Editing a nanobody against a DUF503 protein

The target was a DUF503 domain-containing protein from Actinomycetota, possibly a single domain of it. The site lay mostly on strands rich in alanine, valine and glycine, bordered by loops and a helix. All structures and binding effects were computed, and none was measured.

Target sequence: MRHRPLRLPGSQGRGRDRDLRRARDPTDVGHLHVALRLPACHSLKEKRALIKPILDGARRRYQVAAAEVGYQDKWQRAELGFAAVAGSARHVTDVLQSVERFVWSFPEVEVLETSSGFVDA

Starting nanobody: QVQLVESGGGLVQAGGSLRLSCAASGATRPFDVMTWFRQAPGKEREFVAAVITDVGITTYLPSVKGRFTISRDNAKNTVYLQMSSLKPEDTAVYYCGGIVLYSSSGGRPEPYWGQGTQVTVSS

Predicted complex (target, then binder):
């Protein structure tokens, strides 16, 4: 539970993120999590050199927040997190889908798992 | 425990200006995204502005673009909303939010929200 709850009465969204009909809008912040394997990576220095272009590229091309969010001390695993903000849920979704495709374009990484959703407000 | 506190709200005449502040306490690292949103009585919550702190990219609700400016103070983990050319339609409670991309929760962002500050624009 957040320390300071929102004061958004009435038509604020509740926790039905699987049912995205027009009856309620999600928040304007979305996230994408990507789990990676780096099978040919031989050091933390090499790992950082492989993932930095992914993070920096996502930030520049798609105007998203990006960070390594897991397995920081493993050579051959990484978890990347991304967040998008926009004036509509559709635009957030389109941006995060583009980021996912961008990650897939890097031949040195294998995408093991992706998940996405909206940040509950 | 992270706490966001908004300030700077109040009553202002149409055409006037206000500067809202959102100060974070208890945060151990900078937020990756900082946002403002608002809610008027009887209406749904509305996104107003956001900044992605690492790259400085901002986005705005179309009806406030050119009138509102989001900015931040890197040294203080504080975000501002400079509001000018205020209209009665801008009357609302304004909330700030901070988002951290988190390593320990499988990549789910950890959001933090403030309690809000009232802005009332009289005609």
């Amino acid at each position: 539970m957040r320390h300071r709850p929102l004061r958004l009465p009435g038509s604020q969204g509740r926790g039905r993120d699987r049912d995205l009909r027009r009856a309620r809008d999600p928040t304007d912040v979305g996230h994408l999590h990507v789990a990676l394997r780096l099978p040919a990576c031989h050091s933390l220095k090499e790992k950082r050199a492989l993932i930095k272009p992914i993070l920096d590229g996502a930030r520049r091309r798609y105007q998203v927040a990006a960070a390594e969010v897991g397995y920081q001390d493993k050579w051959q695993r990484a978890e990347l997190g991304f967040a998008a903000v926009a004036g509509s849920a559709r635009h957030v979704t389109d941006v995060l889908q583009s980021v996912e495709r961008f990650v897939w374009s890097f031949p040195e990484v294998e995408v093991l798992e992706t998940s996405s959703g909206f940040v509950d407000a | 425990q992270v706490q966001l506190v908004e300030s700077g709200g109040g009553l202002v005449q149409a055409g006037g200006s206000l500067r809202l502040s959102c100060a974070a306490s208890g945060a151990t690292r900078p937020f990756d995204v900082m946002t403002w949103f608002r809610q008027a009585p009887g209406k749904e919550r509305e996104f107003v502005a956001a900044v992605i702190t690492d790259v400085g990219i901002t986005t705005y609700l179309p009806s406030v673009k050119g009138r509102f400016t989001i900015s931040r103070d890197n040294a203080k983990n504080t975000v501002y909303l400079q509001m000018s050319s205020l209209k009665p339609e801008d009357t609302a409670v304004y909330y700030c939010g901070g988002i951290v991309l988190y390593s320990s929760s499988g990549g789910r962002p950890e959001p933090y929200w403030g309690q809000g500050t009232q802005v009332t624009v009289s005609s």

Residues are numbered sequentially along each chain, without an antibody numbering scheme. All edits were in the binder, and each variant was compared with the parent sequence, the best design up to that point.

1. V33I lengthened a CDR1 valine that only grazed target A65, A83 and V85. The edit was predicted to strengthen binding and was carried forward. Isoleucine rested against the same residues, and the pose shifted, bringing framework F47 onto target V85 and A86, though binder T59 left V85. The extra carbon probably filled space above these small nonpolar side chains.

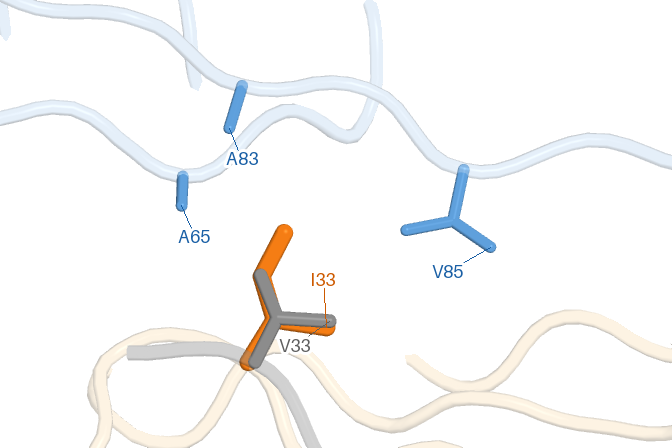
V33I beside target A65, A83 and V85, with the old side chain gray, the new one orange and target residues blue. Only one of the repeated predictions is pictured each time, with dashes for its possible hydrogen bonds; some don't hold up in repeat predictions, and the text doesn't count them.

2. R108K, E110K and P111L changed CDR3, where R108 lay against target H31, E110 had no lasting contact and P111 touched target V119. This variant scored above the parent sequence and replaced it. K108 only brushed H31 and K110 remained free, while L111 covered target A121 as well as V119. Broader nonpolar contact may have helped, but no edit was tested alone.

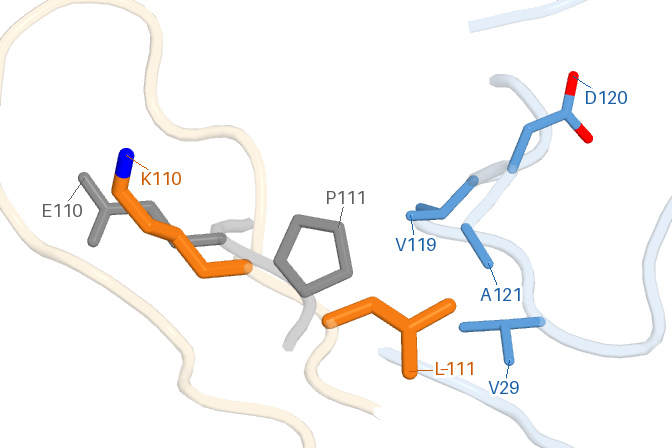
P111L and E110K with target V29, V119, D120 and A121.

3. A50S, T59F and K108L replaced an alanine grazing target V85, a threonine against target Q63 and the lysine near target H31. Together they were predicted to be harmful, and were dropped. S50 sat closer to V85, F59 stayed on Q63, and L108 brushed target H3. A hydroxyl beside valine may have been a poor match, but the contacts offered no clear explanation.

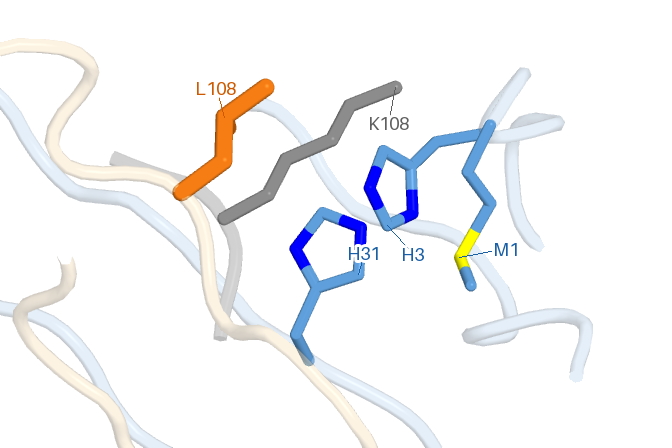
K108L with target M1, H3 and H31.

4. K108R, K110E and L111R altered the lysine near target H31, the free lysine, and the leucine over target V119 and A121. The variant was expected to be a weaker binder and was discarded. In a shifted pose, R108 met target M1 and E110 formed a salt bridge with target R14. R111 touched target V29 and V119, hydrogen bonding to the V119 backbone. These polar gains possibly failed to repay the cost of placing a charge on a nonpolar patch.

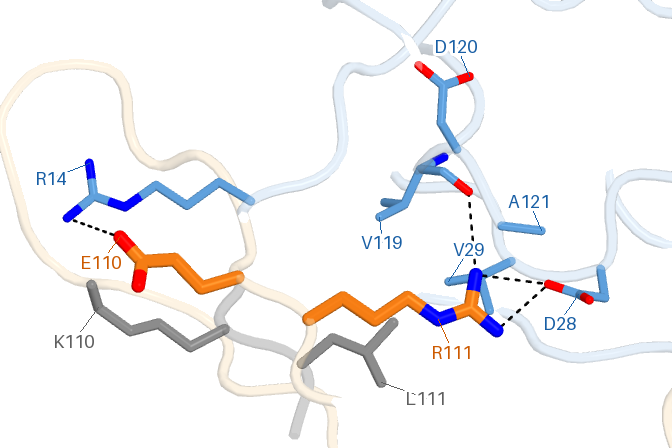
L111R and K110E with target R14, D28, V29, V119, D120 and A121.

5. I33R, S103G and K108R replaced the isoleucine on target A65, A83 and V85, a serine on target V69, and the lysine near target H31. The set was predicted to be roughly neutral, so the parent sequence stayed. The nanobody, however, adopted a different pose. R33 touched target F106, hydrogen bonded to the target S105 backbone and paired with target E108, while R108 met target W104 and G103 had no steady partner. The similar outcome therefore did not show that the original patch tolerated arginine.

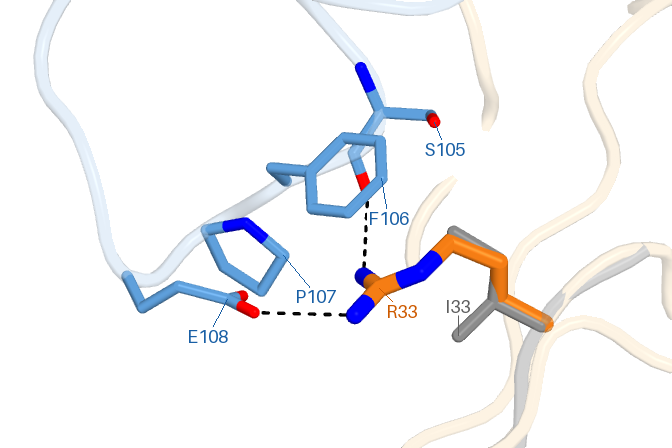
I33R with target S105, F106, P107 and E108, the old binder overlaid on the new pose.

6. D54E, L101Y and S103L came next. D54 had formed a salt bridge with target R59, L101 had nestled among target A65, A66, A67, G81 and F82, and S103 had touched target V69. Predicted binding weakened greatly, and the edits were rejected. The pose moved, and E54 touched R59 without the salt bridge. Y101 hydrogen bonded to the F82 backbone but left A65 and A66, while L103 made only glancing contacts. Longer side chains may have disturbed a close fit.

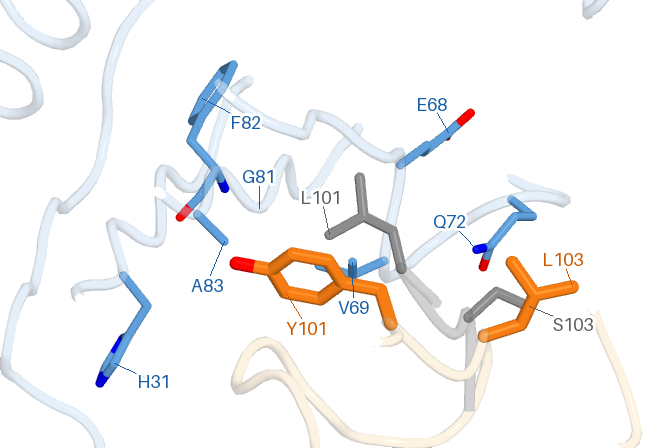
L101Y and S103L with target H31, E68, V69, Q72, G81, F82 and A83.

7. I57V, I99P and G106S changed isoleucines lying against target Q63 and V29, respectively, and a glycine with no steady contact. The variant scored far below the parent sequence and was set aside. V57 retained Q63 and S106 found no partner. P99 met target A83 and V85 in a shifted pose, while binder I33 lost A83. Proline restricts the backbone and may have reshaped CDR3, although its effect was not isolated.

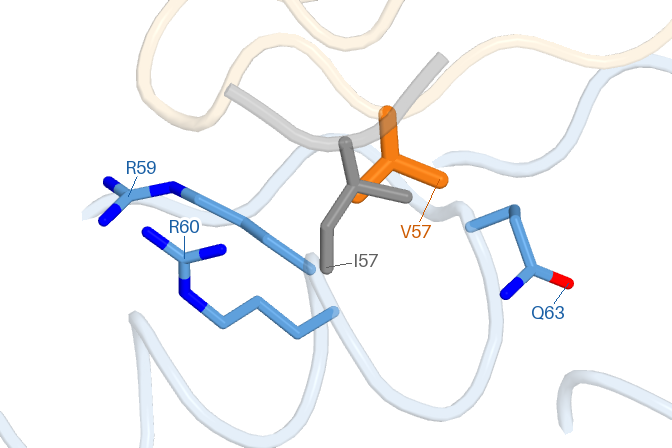
I57V with target R59, R60 and Q63.

8. L101T alone replaced the leucine among target A65, A66, A67, G81 and F82. It was predicted to be very harmful and was not kept. The pose shifted, and threonine only skimmed target A65 and A83. A shorter, more polar side chain probably left this nonpolar surface poorly covered.

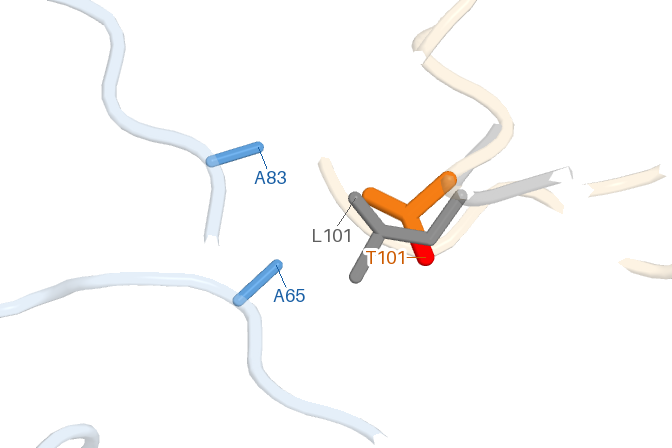
L101T with target A65 and A83, the old binder overlaid on the new pose.

9. L101V put a smaller hydrocarbon side chain in place of the same leucine. This variant was expected to be a much weaker binder, and leucine stayed. Valine kept target A65, A67 and G81 but lost A66 and F82, and binder D54 came near the like charge of target D56. Being nonpolar was apparently not enough: the reach and shape of leucine seemed to matter too.

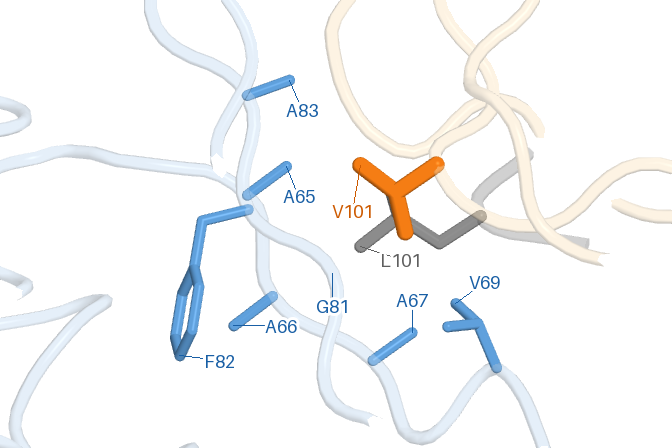
L101V with target A65, A66, A67, V69, G81, F82 and A83.

10. I52E, L101F and S103M replaced the CDR2 isoleucine on target Q63, V64 and A65, the leucine in the alanine-rich patch, and the serine on target V69. The combination was predicted to weaken binding sharply and was abandoned. In a shifted pose, E52 only grazed target R59, A66 and A67, and M103 skimmed target H33. F101 lay against target V69, G81 and F82, away from the alanines. The added charge and the bulky ring could each have spoiled the fit.

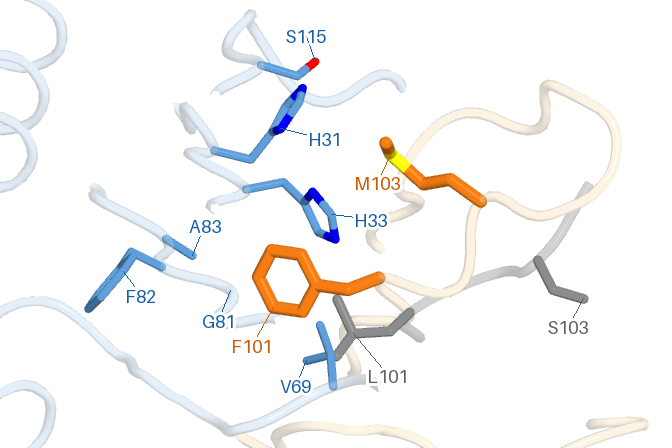
L101F and S103M with target H31, H33, V69, G81, F82, A83 and S115, the old binder overlaid on the new pose.

11. A50R, D54G and I57V changed the alanine near target V85, the aspartate paired with target R59 and the isoleucine on target Q63. The result scored far below the parent sequence, which was retained. R50 hydrogen bonded to Q63 and the V85 backbone, and V57 still touched Q63. G54 had no lasting contact, and the pose shift took binder I33 off target A83. The lost salt bridge and crowding by arginine were both plausible causes.

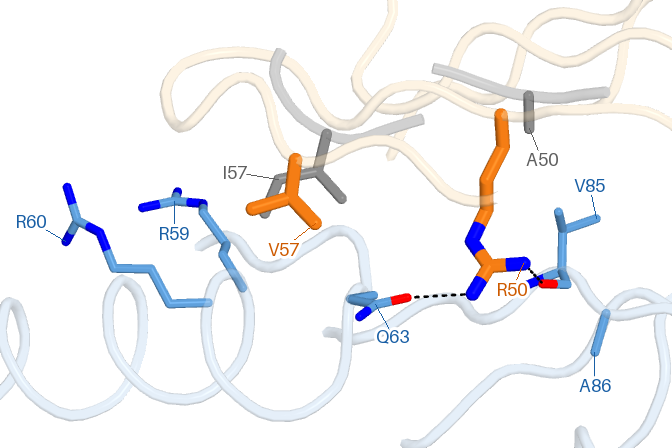
I57V and A50R with target R59, R60, Q63, V85 and A86.

12. V55G, I57T and P109I replaced a valine on target R59, an isoleucine on target Q63 and a proline on target H31 and V119. These edits were predicted to be helpful, and the variant became the parent sequence. G55 lost contact, while T57 and I109 kept their predecessors' partners. The pose shifted: binder D54 settled against R59, and binder Y102 and S104 gained backbone hydrogen bonds with target H33 and E79, respectively. L101 left target A66 and A67, and L111 left target A121. Removing proline may have freed CDR3 to make these bonds, though no single edit could be credited.

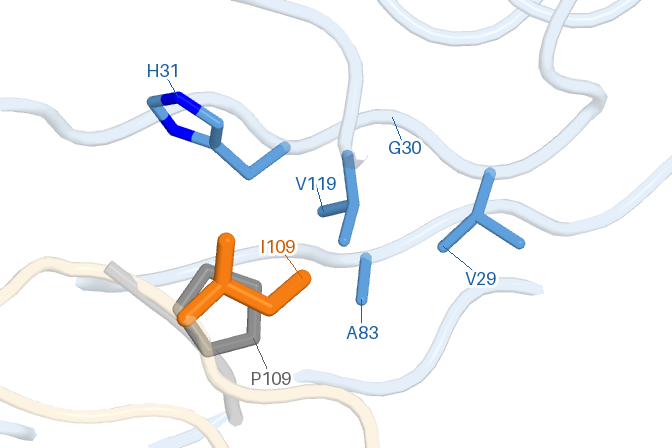
P109I with target V29, G30, H31, A83 and V119.

13. S104N replaced the serine that now hydrogen bonded to target E79, with a backbone bond among the links. The edit was predicted to weaken binding and was dropped. Asparagine held no steady contact. As the pose moved, binder S103 met target V69, but K108 lost a hydrogen bond to target S115. The short hydroxyl of serine probably suited the carboxylate better than a longer amide did.

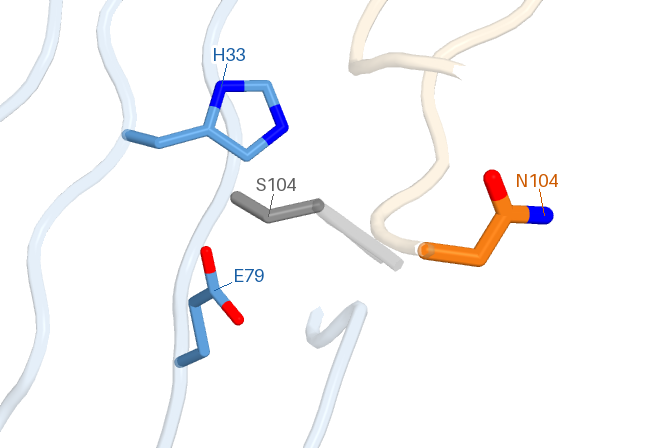
S104N with target H33 and E79.

14. I52Y, L101R and S104T changed the isoleucine on target Q63, V64 and A65, the leucine now on target A65, G81, F82 and A83, and the serine bonded to target E79. The variant was expected to be a far weaker binder and was discarded. It could not be placed reliably on the target, so no new contacts could be assigned. Arginine at a nonpolar position was one likely problem.

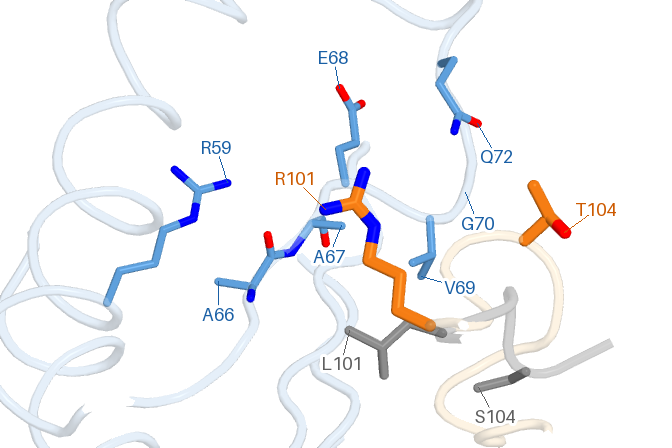
L101R and S104T with target R59, A66, A67, E68, V69, G70 and Q72, the variant overlaid on the earlier design's pose.

15. S103V, S104H and I109W enlarged a serine grazing target H33, V69, G70 and E79, the serine bonded to E79, and the isoleucine on target H31 and V119. The set was predicted to be strongly harmful and was rejected. W109 kept those partners, but V103 and H104 had none, and binder K108 lost target H31 and H33 in a shifted pose. The added bulk may have pushed the loop away from its hydrogen bonds.

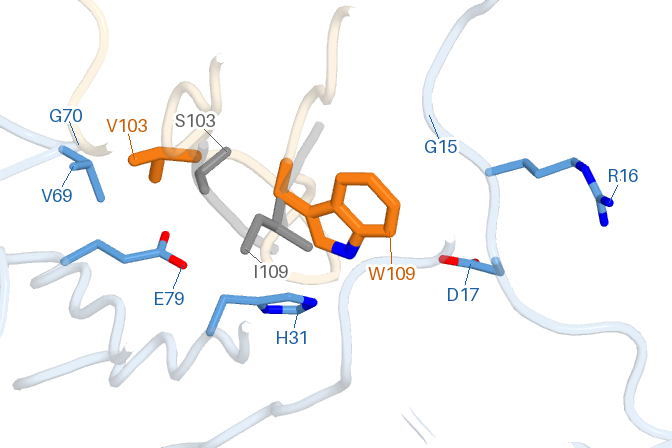
I109W and S103V with target G15, R16, D17, H31, V69, G70 and E79, the old binder overlaid on the new pose.

16. Y102E, S103G and I109P replaced the tyrosine with a backbone bond to target H33, the lightly engaged serine, and the isoleucine on target H31 and V119. This variant scored below the parent sequence and was not adopted. E102 skimmed target V69 and Q72, G103 had no steady contact, and P109 kept H31 and V119. The pose shifted, returning L101 to target A66 and A67 and letting binder G106 bond to H33, but S104 lost E79 and K108 lost its H33 bond. This fitted the idea that proline at 109 hindered the loop's bonding pattern, without proving it.

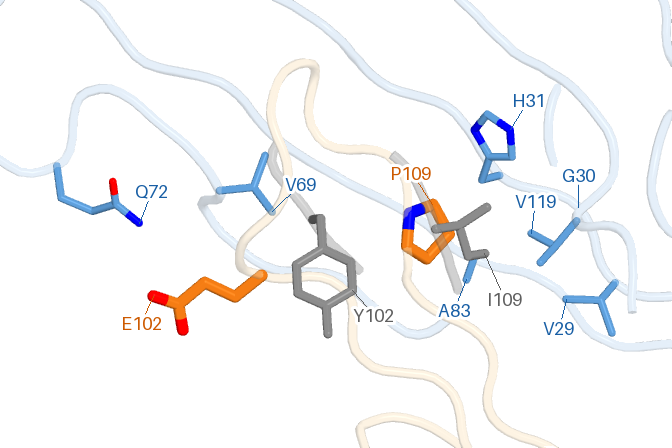
I109P and Y102E with target V29, G30, H31, V69, Q72, A83 and V119.

The best design was variant 12, carrying V33I, V55G, I57T, R108K, P109I, E110K and P111L. It was predicted to bind far more strongly than the starting nanobody, with a confidently modelled interface.

Final sequence: QVQLVESGGGLVQAGGSLRLSCAASGATRPFDIMTWFRQAPGKEREFVAAVITDGGTTTYLPSVKGRFTISRDNAKNTVYLQMSSLKPEDTAVYYCGGIVLYSSSGGKIKLYWGQGTQVTVSS

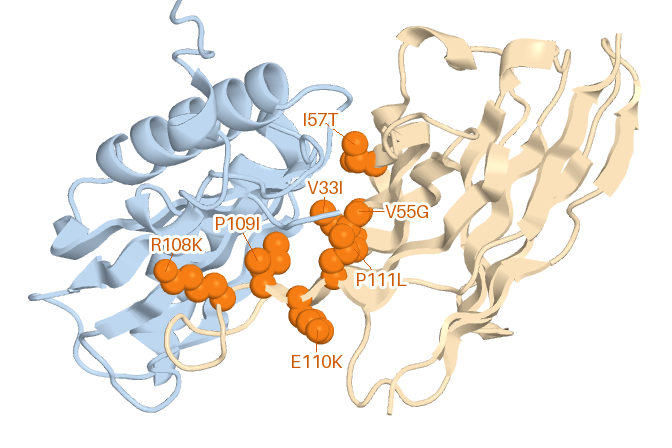
The final complex, with the target pale blue, the binder pale orange and side chains that differ from the start as orange spheres.

The predictions favored medium-sized nonpolar side chains over this target's strands: binder I33 on A65, A83 and V85, and L101 on A65, G81, F82 and A83. Single edits supported both choices. Binder I52 covered target Q63 to A65, I99 met V29, I109 and L111 shared V119, and framework F37 and F47 lay against V85. Around this core, the favored design paired binder D54 with target R59, kept a small serine at 104 for target E79, and hydrogen bonded to target H33 through Y102 and K108.

The predictions argued against shortening L101 or placing asparagine at 104. Less certainly, because the edits came in groups, they disfavored rings or charges at 52 and 101, proline at 99, and loss of the salt bridge to target R59. New polar contacts generally did not make up for a disturbed nonpolar fit.